The target was a DUF86 domain-containing protein from a Dehalococcoidia bacterium, possibly a single domain of the full protein. Its site was mostly helical, with a short loop, and mixed hydrophobic side chains with charged and polar ones.

Target sequence: MYNNQRDWRLRLSDIRDSAEKVLRYVQGMDFDTFSQDQRTIDAVIRNFEIIGEAARHVPDEFKSAHSHISWRETTRMRNRLIHGYFGVNVAIVWDTIVNDLPPLLSSIRELVESHPYTTDHN

The binder was an antibody Fv, which started as: VH: EVHLLESGGNLVQPGGSLRLSCAASGFTFIKYTMSWVRQAPGKGLEWVSGVRPFTDKTDYADAVKGRFTITRDNSKNTLYLQMNSLRAEDTAIYYCAKKLGFDRNIKGSSWGQGTLVTVSS VL: DIQMTQSPSSLSASVGDRVTITCQASQDILIFLAWYQQKPGKAPELRIYDISNLATGVPSRFSGSGSGTDFTFTISSLQPEDIATYYCQQYMALPLTFGPGTKVDIK

Predicted complex (target, then binder):
Amino acid sequence: MYNNQRDWRLRLSDIRDSAEKVLRYVQGMDFDTFSQDQRTIDAVIRNFEIIGEAARHVPDEFKSAHSHISWRETTRMRNRLIHGYFGVNVAIVWDTIVNDLPPLLSSIRELVESHPYTTDHN
Amino acid sequence: EVHLLESGGNLVQPGGSLRLSCAASGFTFIKYTMSWVRQAPGKGLEWVSGVRPFTDKTDYADAVKGRFTITRDNSKNTLYLQMNSLRAEDTAIYYCAKKLGFDRNIKGSSWGQGTLVTVSS
Amino acid sequence: DIQMTQSPSSLSASVGDRVTITCQASQDILIFLAWYQQKPGKAPELRIYDISNLATGVPSRFSGSGSGTDFTFTISSLQPEDIATYYCQQYMALPLTFGPGTKVDIK
């Protein structure tokens, strides 16, 4: 009975952990190397799904208080990459990794530190 | 091998306009972030504008928003900076740079030699 | 905007000395820090990227370290050709920003 929902503060940690994984997976790559590495592309897309799902469960009031993060774009991160039945646009995936993910991770690290998830501190 | 050659720097009056060009060779132009960086005489480096790979999305420093326009012509391998409403504080050497910024692999970034823009009455 | 500061603004050292320059960011910039060398009258040249990686052809006397907001650039044994101004630059977020520069001279 105690495992049906995660504390929304744990969702912040989920975003952080998945963003860190993506940046680690592509470290040292340029677009040419990335675009030819289907395993890394699939791993990145999976982590974007995790980030989007975690962001969806962060309360709207918290999102409003921290509007410097693009929560709408973060929640929709996977959807930006899909073009119907044509699959994934690798250039858009790369643009997201390069331009959107680093600022998100930096901000989320600060939020995780300032909003620890523990049942004992209240 | 990477070669970047800026041109179009000139003396211009305040309120005037100028277009800078950067001829690029030795790499697949559309694949890389291209940027303009300026350096006022005796001062440090200031990023001005960039254009992202593939998507042609553009970004600007606050000091130049609404006055400067970066464009990339992939058919000519040429980067442009249209500068309008020029001010004395825009006086600088303007450098064209490859892979500056949002490219995850900044290794191999290259700069041109720069072109001098002087804005004075 | 992420503000970058450097220390010192200038220094003089003897050939063979260890030289250390520090750079601070106003917020966490992850690993996205580069160091440039600019010789008088020349364009900047990349020396270090991703905090500690040497750019192609850069002598091993150059090194970088640090994390998060605090970074260090070191020349283990200063050579005459190392006279230049050194800039740190963050590329984590727009606008891209540079430190104010550190001028390195020989005594």
């Amino acid at each position: 009975m105690y495992n049906n929902q995660r504390d929304w503060r744990l969702r912040l940690s989920d975003i952080r952990d998945s963003a860190e994984k993506v940046l680690r997976y592509v470290q040292g790559m340029d677009f040419d190397t990335f675009s030819q590495d289907q395993r890394t592309i699939d791993a990145v897309i999976r982590n974007f799904e995790i980030i989007g799902e975690a962001a969806r469960h962060v309360p709207d009031e918290f999102k409003s208080a921290h509007s410097h993060i693009s929560w709408r774009e973060t929640t929709r991160m996977r959807n930006r990459l899909i073009h119907g039945y044509f699959g994934v646009n690798v250039a858009i995936v790369w643009d997201t990794i390069v331009n959107d993910l680093p600022p998100l991770l930096s901000s989320i690290r600060e939020l995780v530190e300032s909003h620890p998830y523990t049942t004992d501190h209240n | 091998e990477v070669h970047l050659l800026e041109s179009g720097g000139n003396l211009v009056q305040p309120g005037g306009s100028l277009r800078l060009s950067c001829a690029a060779s030795g790499f697949t132009f559309i694949k890389y972030t291209m940027s303009w960086v300026r350096q006022a005489p005796g001062k440090g480096l200031e990023w001005v504008s960039g254009v992202r790979p593939f998507t042609d999305k553009t970004d600007y420093a606050d000091a130049v928003k609404g006055r400067f326009t970066i464009t990339r012509d992939n058919s000519k391998n040429t980067l442009y900076l249209q500068m309008n409403s020029l001010r004395a504080e825009d006086t600088a050497i303007y450098y064209c740079a490859k892979k500056l910024g949002f490219d995850r692999n900044i290794k191999g970034s290259s700069w041109g030699q720069g072109t001098l823009v002087t804005v004075s009455s | 905007d992420i503000q970058m500061t450097q220390s010192p603004s200038s220094l003089s050292a003897s050939v063979g000395d260890r030289v250390t320059i520090t750079c601070q960011a106003s917020q966490d910039i992850l690993i996205f820090l580069a160091w440039y060398q600019q010789k008088p009258g020349k364009a900047p040249e990349l020396r270090i990227y991703d905090i500690s990686n040497l750019a192609t052809g850069v002598p091993s006397r150059f090194s970088g370290s640090g994390s998060g907001t605090d970074f260090t650039f070191t020349i283990s044994s200063l050579q005459p050709e190392d006279i230049a101004t050194y800039y740190c630059q963050q590329y984590m977020a727009l606008p891209l920003t540079f430190g104010p520069g550190t001028k390195v001279d020989i005594k």

Numbering runs sequentially along each chain. Binder residues are labelled VH or VL, and all others belong to the target. Every structure and binding outcome here came from a prediction model, and none was measured.

The site spanned L23 to D32, including the Q27 to D30 loop, and helical residues from A91 to R109. Initially, VH lay against D30, F31, D32, A91, W94, V98 and N99, while VL covered L23 and residues from P102 to R109.

For the VL F32->R variant, predicted binding deteriorated sharply. The CDR-L1 phenylalanine had rested against L23 and P102, and with arginine the model could not place the antibody reliably. A charged group was probably a poor fit for that nonpolar surface. The starting design remained the running best.

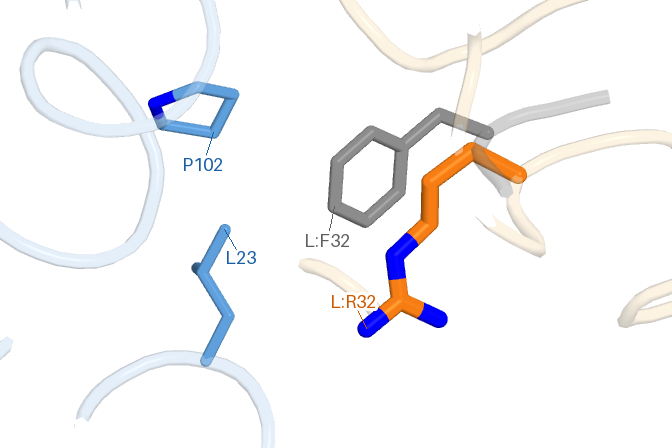
VL F32->R beside target L23 and P102, with the old side chain gray, the new one orange and target residues blue. In every panel, a dashed line is a polar contact in that particular model; the description keeps to bonds found in a majority of the models.

The VH F29->L variant was compared with the running best, and its predicted binding was judged about equivalent. Neither residue made a lasting target contact from this CDR-H1 position. The replacement was not kept.

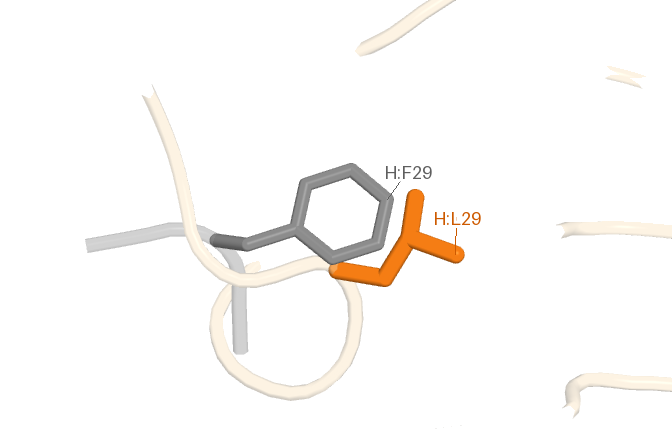
VH F29->L, with no target residue close enough to draw.

The VH T33->N/P53->L/D103->S variant, set against the running best, was predicted to be a much stronger binder. The old threonine and proline had made no stable contacts. Now VH N33 hydrogen-bonded to N99, and VH L53 in CDR-H2 lay against W94, D95 and V98. In CDR-H3, VH D103 had grazed W94 and V98, whereas the serine met D30 and formed a backbone hydrogen bond with M29.

Neighbours adjusted too. VH R52 gained a salt bridge to D100, VL L30 reached S106, and VH R104 left W94. VH F102, previously against N99, now sat among L23, V26, W94, I97 and V98. Better hydrophobic burial and one less negative charge near an acidic surface may have helped, but the replacements could not be credited separately. All three entered the running best.

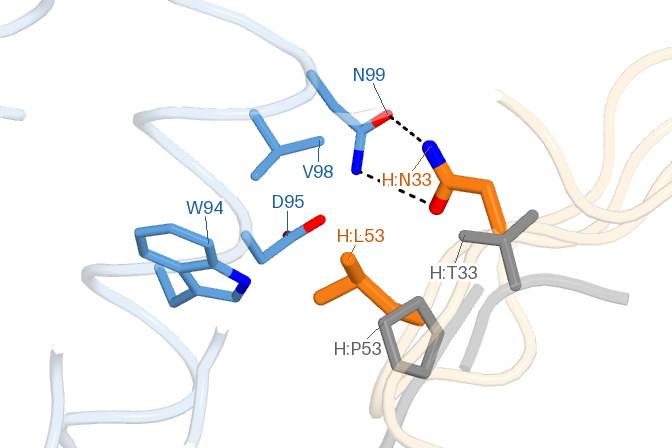
VH P53->L and T33->N with target W94, D95, V98 and N99.

Under VH R52->A/F102->L/R104->Y, modelled binding was impaired. Alanine gave up the salt bridges from VH R52 to D95 and D100. Leucine only brushed V98 and N99, losing the phenylalanine's hydrophobic contacts and its backbone hydrogen bond to G28. VH Y104 took over that hydrophobic patch, where the arginine had touched only G28, but this apparently did not make up for the losses. The variant was dropped.

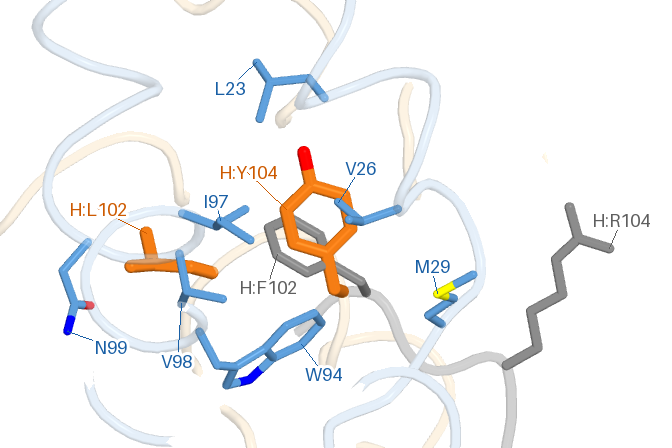
VH R104->Y and F102->L near target L23, V26, W94, I97 and V98, with the old binder overlaid on the new pose.

Per the model, VH L53->E/N105->Q with VL M92->L greatly impaired recognition of the target. Glutamate lost the leucine's hold on W94, D95 and V98, plausibly because an acid suited neither the nonpolar residues nor the aspartate. VH Q105 stayed peripheral, while VL L92 in CDR-L3 kept P102 and S106 and added P103. The hydrogen bond from VH N33 to N99 also disappeared. The glutamate was the likeliest cause, though it was not tested alone, and nothing was kept.

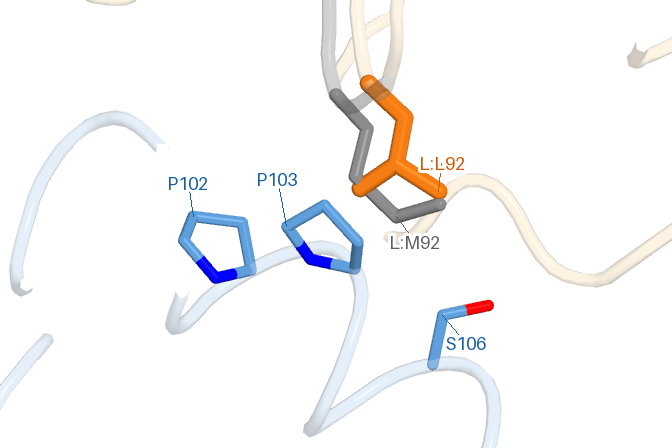
VL M92->L with target P102, P103 and S106.

For the VH K107->R variant, computed binding fell steeply. Neither side chain made a stable target contact, yet the pose shifted and VL L30 lost S106. An indirect effect on the shape of CDR-H3 was possible, but the contacts did not establish a cause. Lysine was retained.

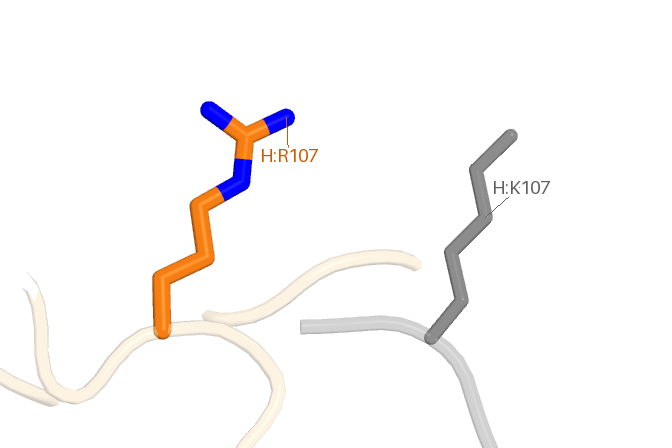
VH K107->R with the old binder overlaid on the new pose and no target residue close enough to draw.

The VH T55->S variant was assessed against the running best, and its predicted binding was judged far worse. Removing a methyl group from this CDR-H2 residue ended a faint contact with D95, and VL L30 again lost S106. These small changes did not explain so large a drop. Threonine stayed.

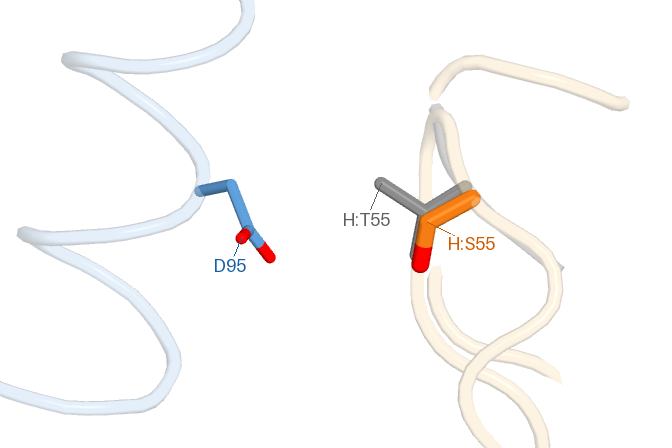
VH T55->S with target D95.

The VH F54->I variant, set against the running best, was a weaker binder in the model. Isoleucine still touched F31 and A91, but VH K31 lost F31 and VH L53 lost D95. The flat ring may have seated CDR-H2 better than a branched side chain could. The replacement was discarded.

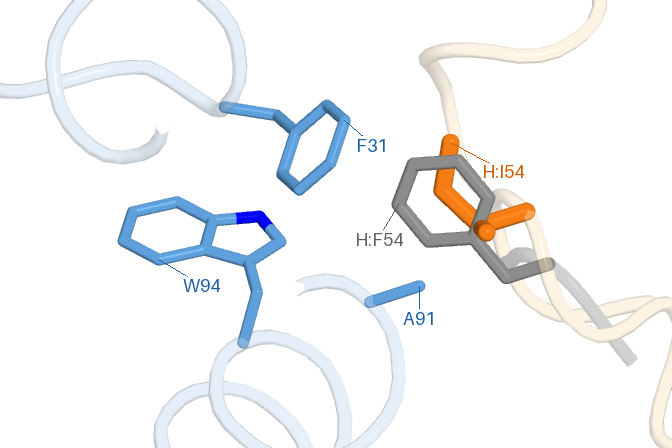
VH F54->I with target F31, A91 and W94.

Predicted binding under VL P95->E was improved. Neither proline nor glutamate made a lasting target contact, so the interface offered no direct explanation. Removing the proline may have altered how CDR-L3 was held. This variant became the running best.

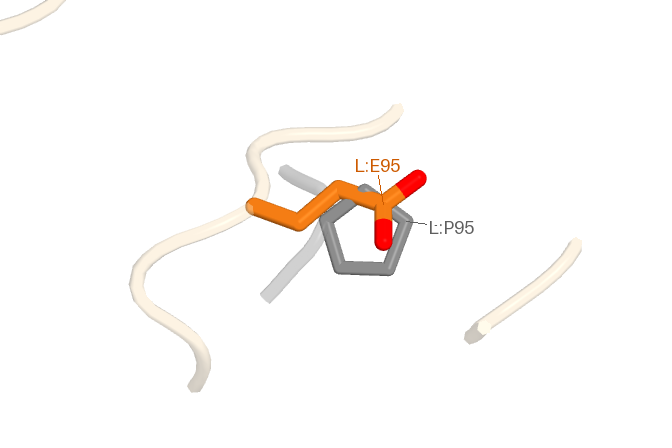
VL P95->E, with no target residue close enough to draw.

According to the model, VH R52->K/F102->L with VL L30->F severely weakened recognition. Lysine still touched N99 but formed neither of the arginine's salt bridges, so positive charge alone seemed insufficient. VH L102 kept the G28 backbone bond but, of the hydrophobic patch, only W94. VL F30 held L105 and R109 and traded P102 and S106 for L23. The losses could not be apportioned, and the variant was dropped.

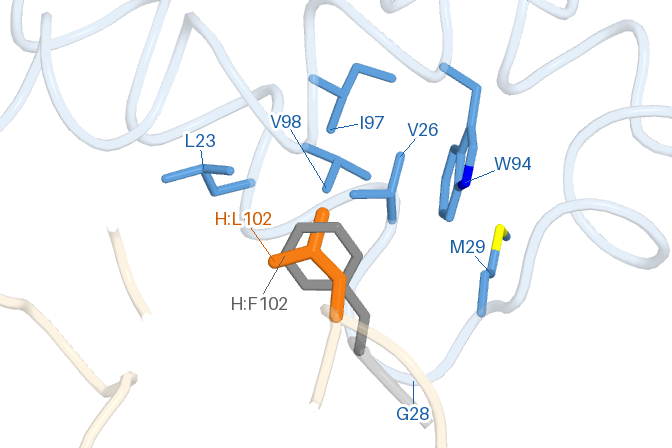
VH F102->L with target L23, V26, G28, W94, I97 and V98.

For the VH L53->Y/F102->T and VL D28->R variant, predicted binding deteriorated greatly, and no trustworthy pose emerged. Tyrosine added bulk beside W94, threonine removed the ring from the hydrophobic patch, and arginine put a positive charge where VL D28 had paired with R109. Any of these could have contributed. None was kept.

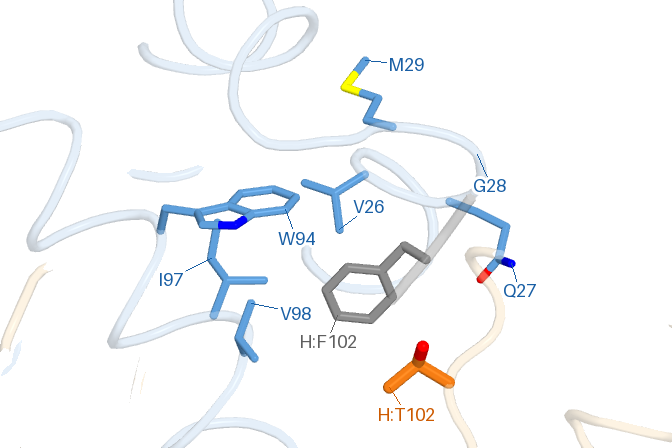
VH F102->T near target V26, G28, W94, I97 and V98, with the variant overlaid on the earlier design's pose.

The VH F54->Y variant was weighed against the running best, and its modelled binding was judged much worse. Tyrosine kept A91 but lost F31, although VH S103 gained a backbone hydrogen bond with M29. The added hydroxyl probably fitted this nonpolar spot poorly. Together with the isoleucine result, this suggested that both shape and hydrophobicity mattered, and phenylalanine stayed.

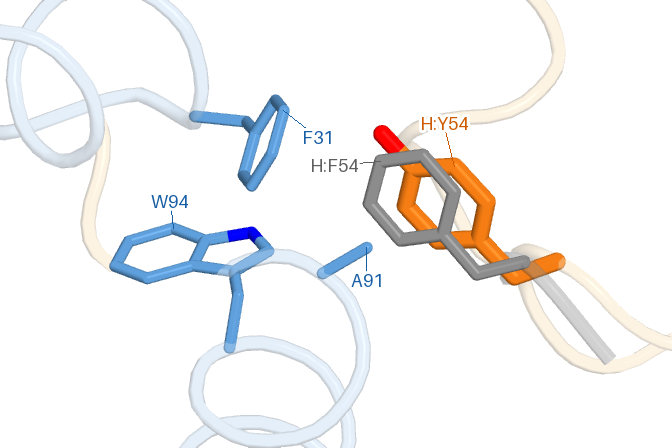
VH F54->Y with target F31, A91 and W94.

The VH L53->H and VL Q27->N/F32->I variant, set against the running best, was predicted to be a far weaker binder. Histidine kept D95 and V98 and hydrogen-bonded to N99, but lost W94. VL N27 still only skimmed S106, and VL I32 touched P102 as the phenylalanine had. Losing W94 was the clearest cost, although the smaller VL side chains may also have mattered. The variant was discarded.

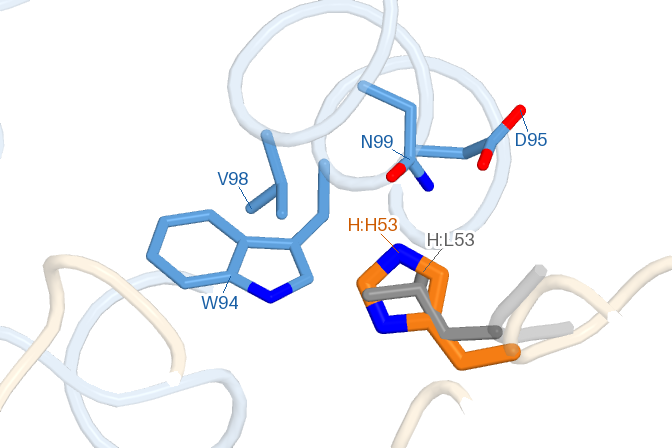
VH L53->H with target W94, D95, V98 and N99.

Computed binding under VL L30->V was roughly preserved. The shorter side chain kept L105 and S106 but no longer reached P102 or R109, while VL D28 made additional contact with S106. This position seemed to tolerate a smaller aliphatic residue. With no clear gain, leucine was retained.

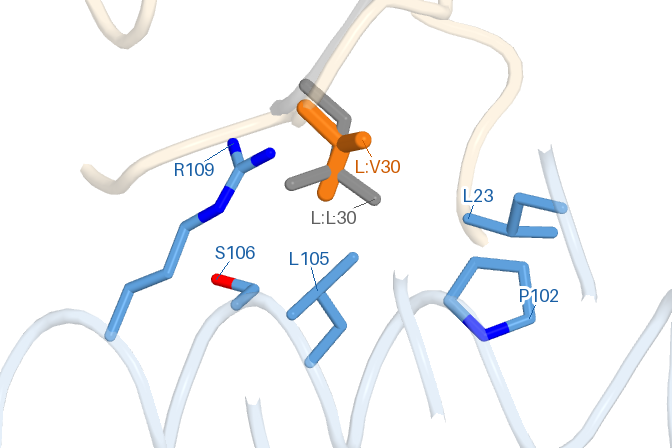
VL L30->V with target L23, P102, L105, S106 and R109.

In the model, VH R52->K/S103->R with VL D28->A strongly impaired recognition. None of the new residues held a stable contact. The salt bridges to D95, D100 and R109 vanished, along with the backbone hydrogen bond from VL D28 to S106 and the serine's light contact with the target loop. Losing charge pairs on both chains probably drove the decline, and the variant was dropped.

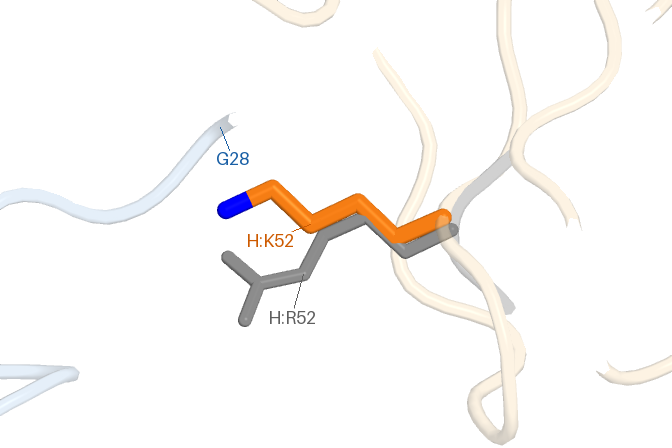
VH R52->K with target G28 drawn and the old binder overlaid on the new pose.

For the VH N33->T variant, predicted binding persisted about unchanged. Restoring the original threonine reduced the hydrogen bond with N99 to a glancing contact. That bond therefore seemed dispensable, and the earlier large gain more likely came from VH L53, VH S103 or both. Asparagine stayed in the running best.

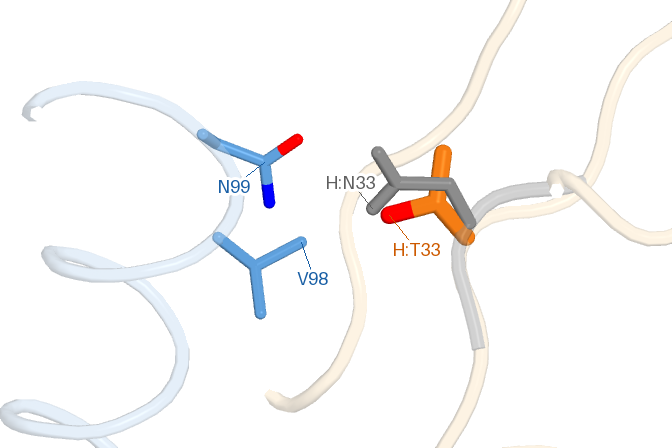
VH N33->T with target V98 and N99.

The VH N33->D/L53->V/F54->I variant was compared with the running best, and its predicted binding was judged worse. Aspartate kept the hydrogen bond to N99 but brought a like charge close to D95. Valine, apparently too short, lost the leucine's contacts. Isoleucine, already unfavorable alone, left F31 and lay against A91, I92 and D95. These replacements were not kept.

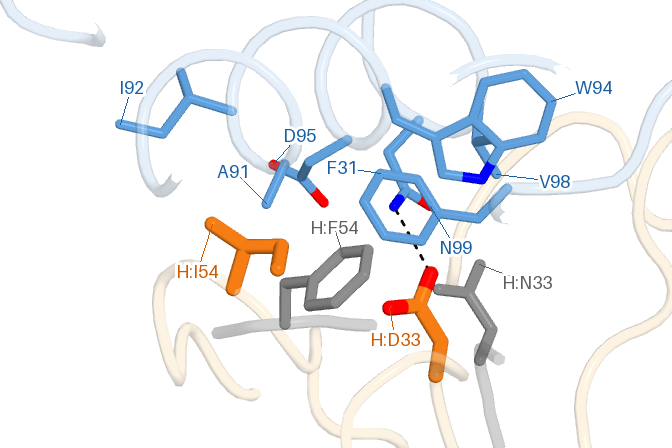
VH F54->I and N33->D with target F31, A91, I92, D95 and N99.

The best design overall carried VH T33->N/P53->L/D103->S and VL P95->E. It was predicted to bind far better than the start, with a confidently modelled interface.

Final sequence: VH: EVHLLESGGNLVQPGGSLRLSCAASGFTFIKYNMSWVRQAPGKGLEWVSGVRLFTDKTDYADAVKGRFTITRDNSKNTLYLQMNSLRAEDTAIYYCAKKLGFSRNIKGSSWGQGTLVTVSS VL: DIQMTQSPSSLSASVGDRVTITCQASQDILIFLAWYQQKPGKAPELRIYDISNLATGVPSRFSGSGSGTDFTFTISSLQPEDIATYYCQQYMALELTFGPGTKVDIK

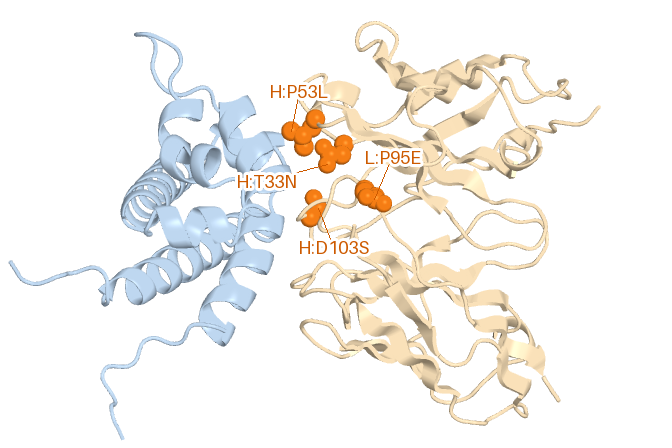
The final complex, with the target pale blue, the binder pale orange and side chains that differ from the start shown as orange spheres.

The predictions favored a hydrophobic centre: phenylalanine at VH 102 against L23, V26, W94, I97 and V98, leucine at VH 53 against W94 and V98, and phenylalanine at VH 54 against F31 and A91. Around it they favored complementary charges, with VH R52 meeting D95 and D100, VH K31 meeting D32, and VL D28 meeting R109. VL L30, F32 and M92 supplied nonpolar cover around P102. Of these positions, only VH 54, VL 30 and VL 32 were varied alone, so support for the rest was less direct.

Asparagine or threonine served at VH 33, and leucine or valine at VL 30. The predictions also favored the small VH S103 by the target loop and, for unclear reasons, VL E95. They argued against charged or polar groups on the nonpolar patches, acids near D95, and shorter residues at VH 52 or 102. Even conservative replacements of VH T55 and K107 were predicted to be costly, despite little or no target contact.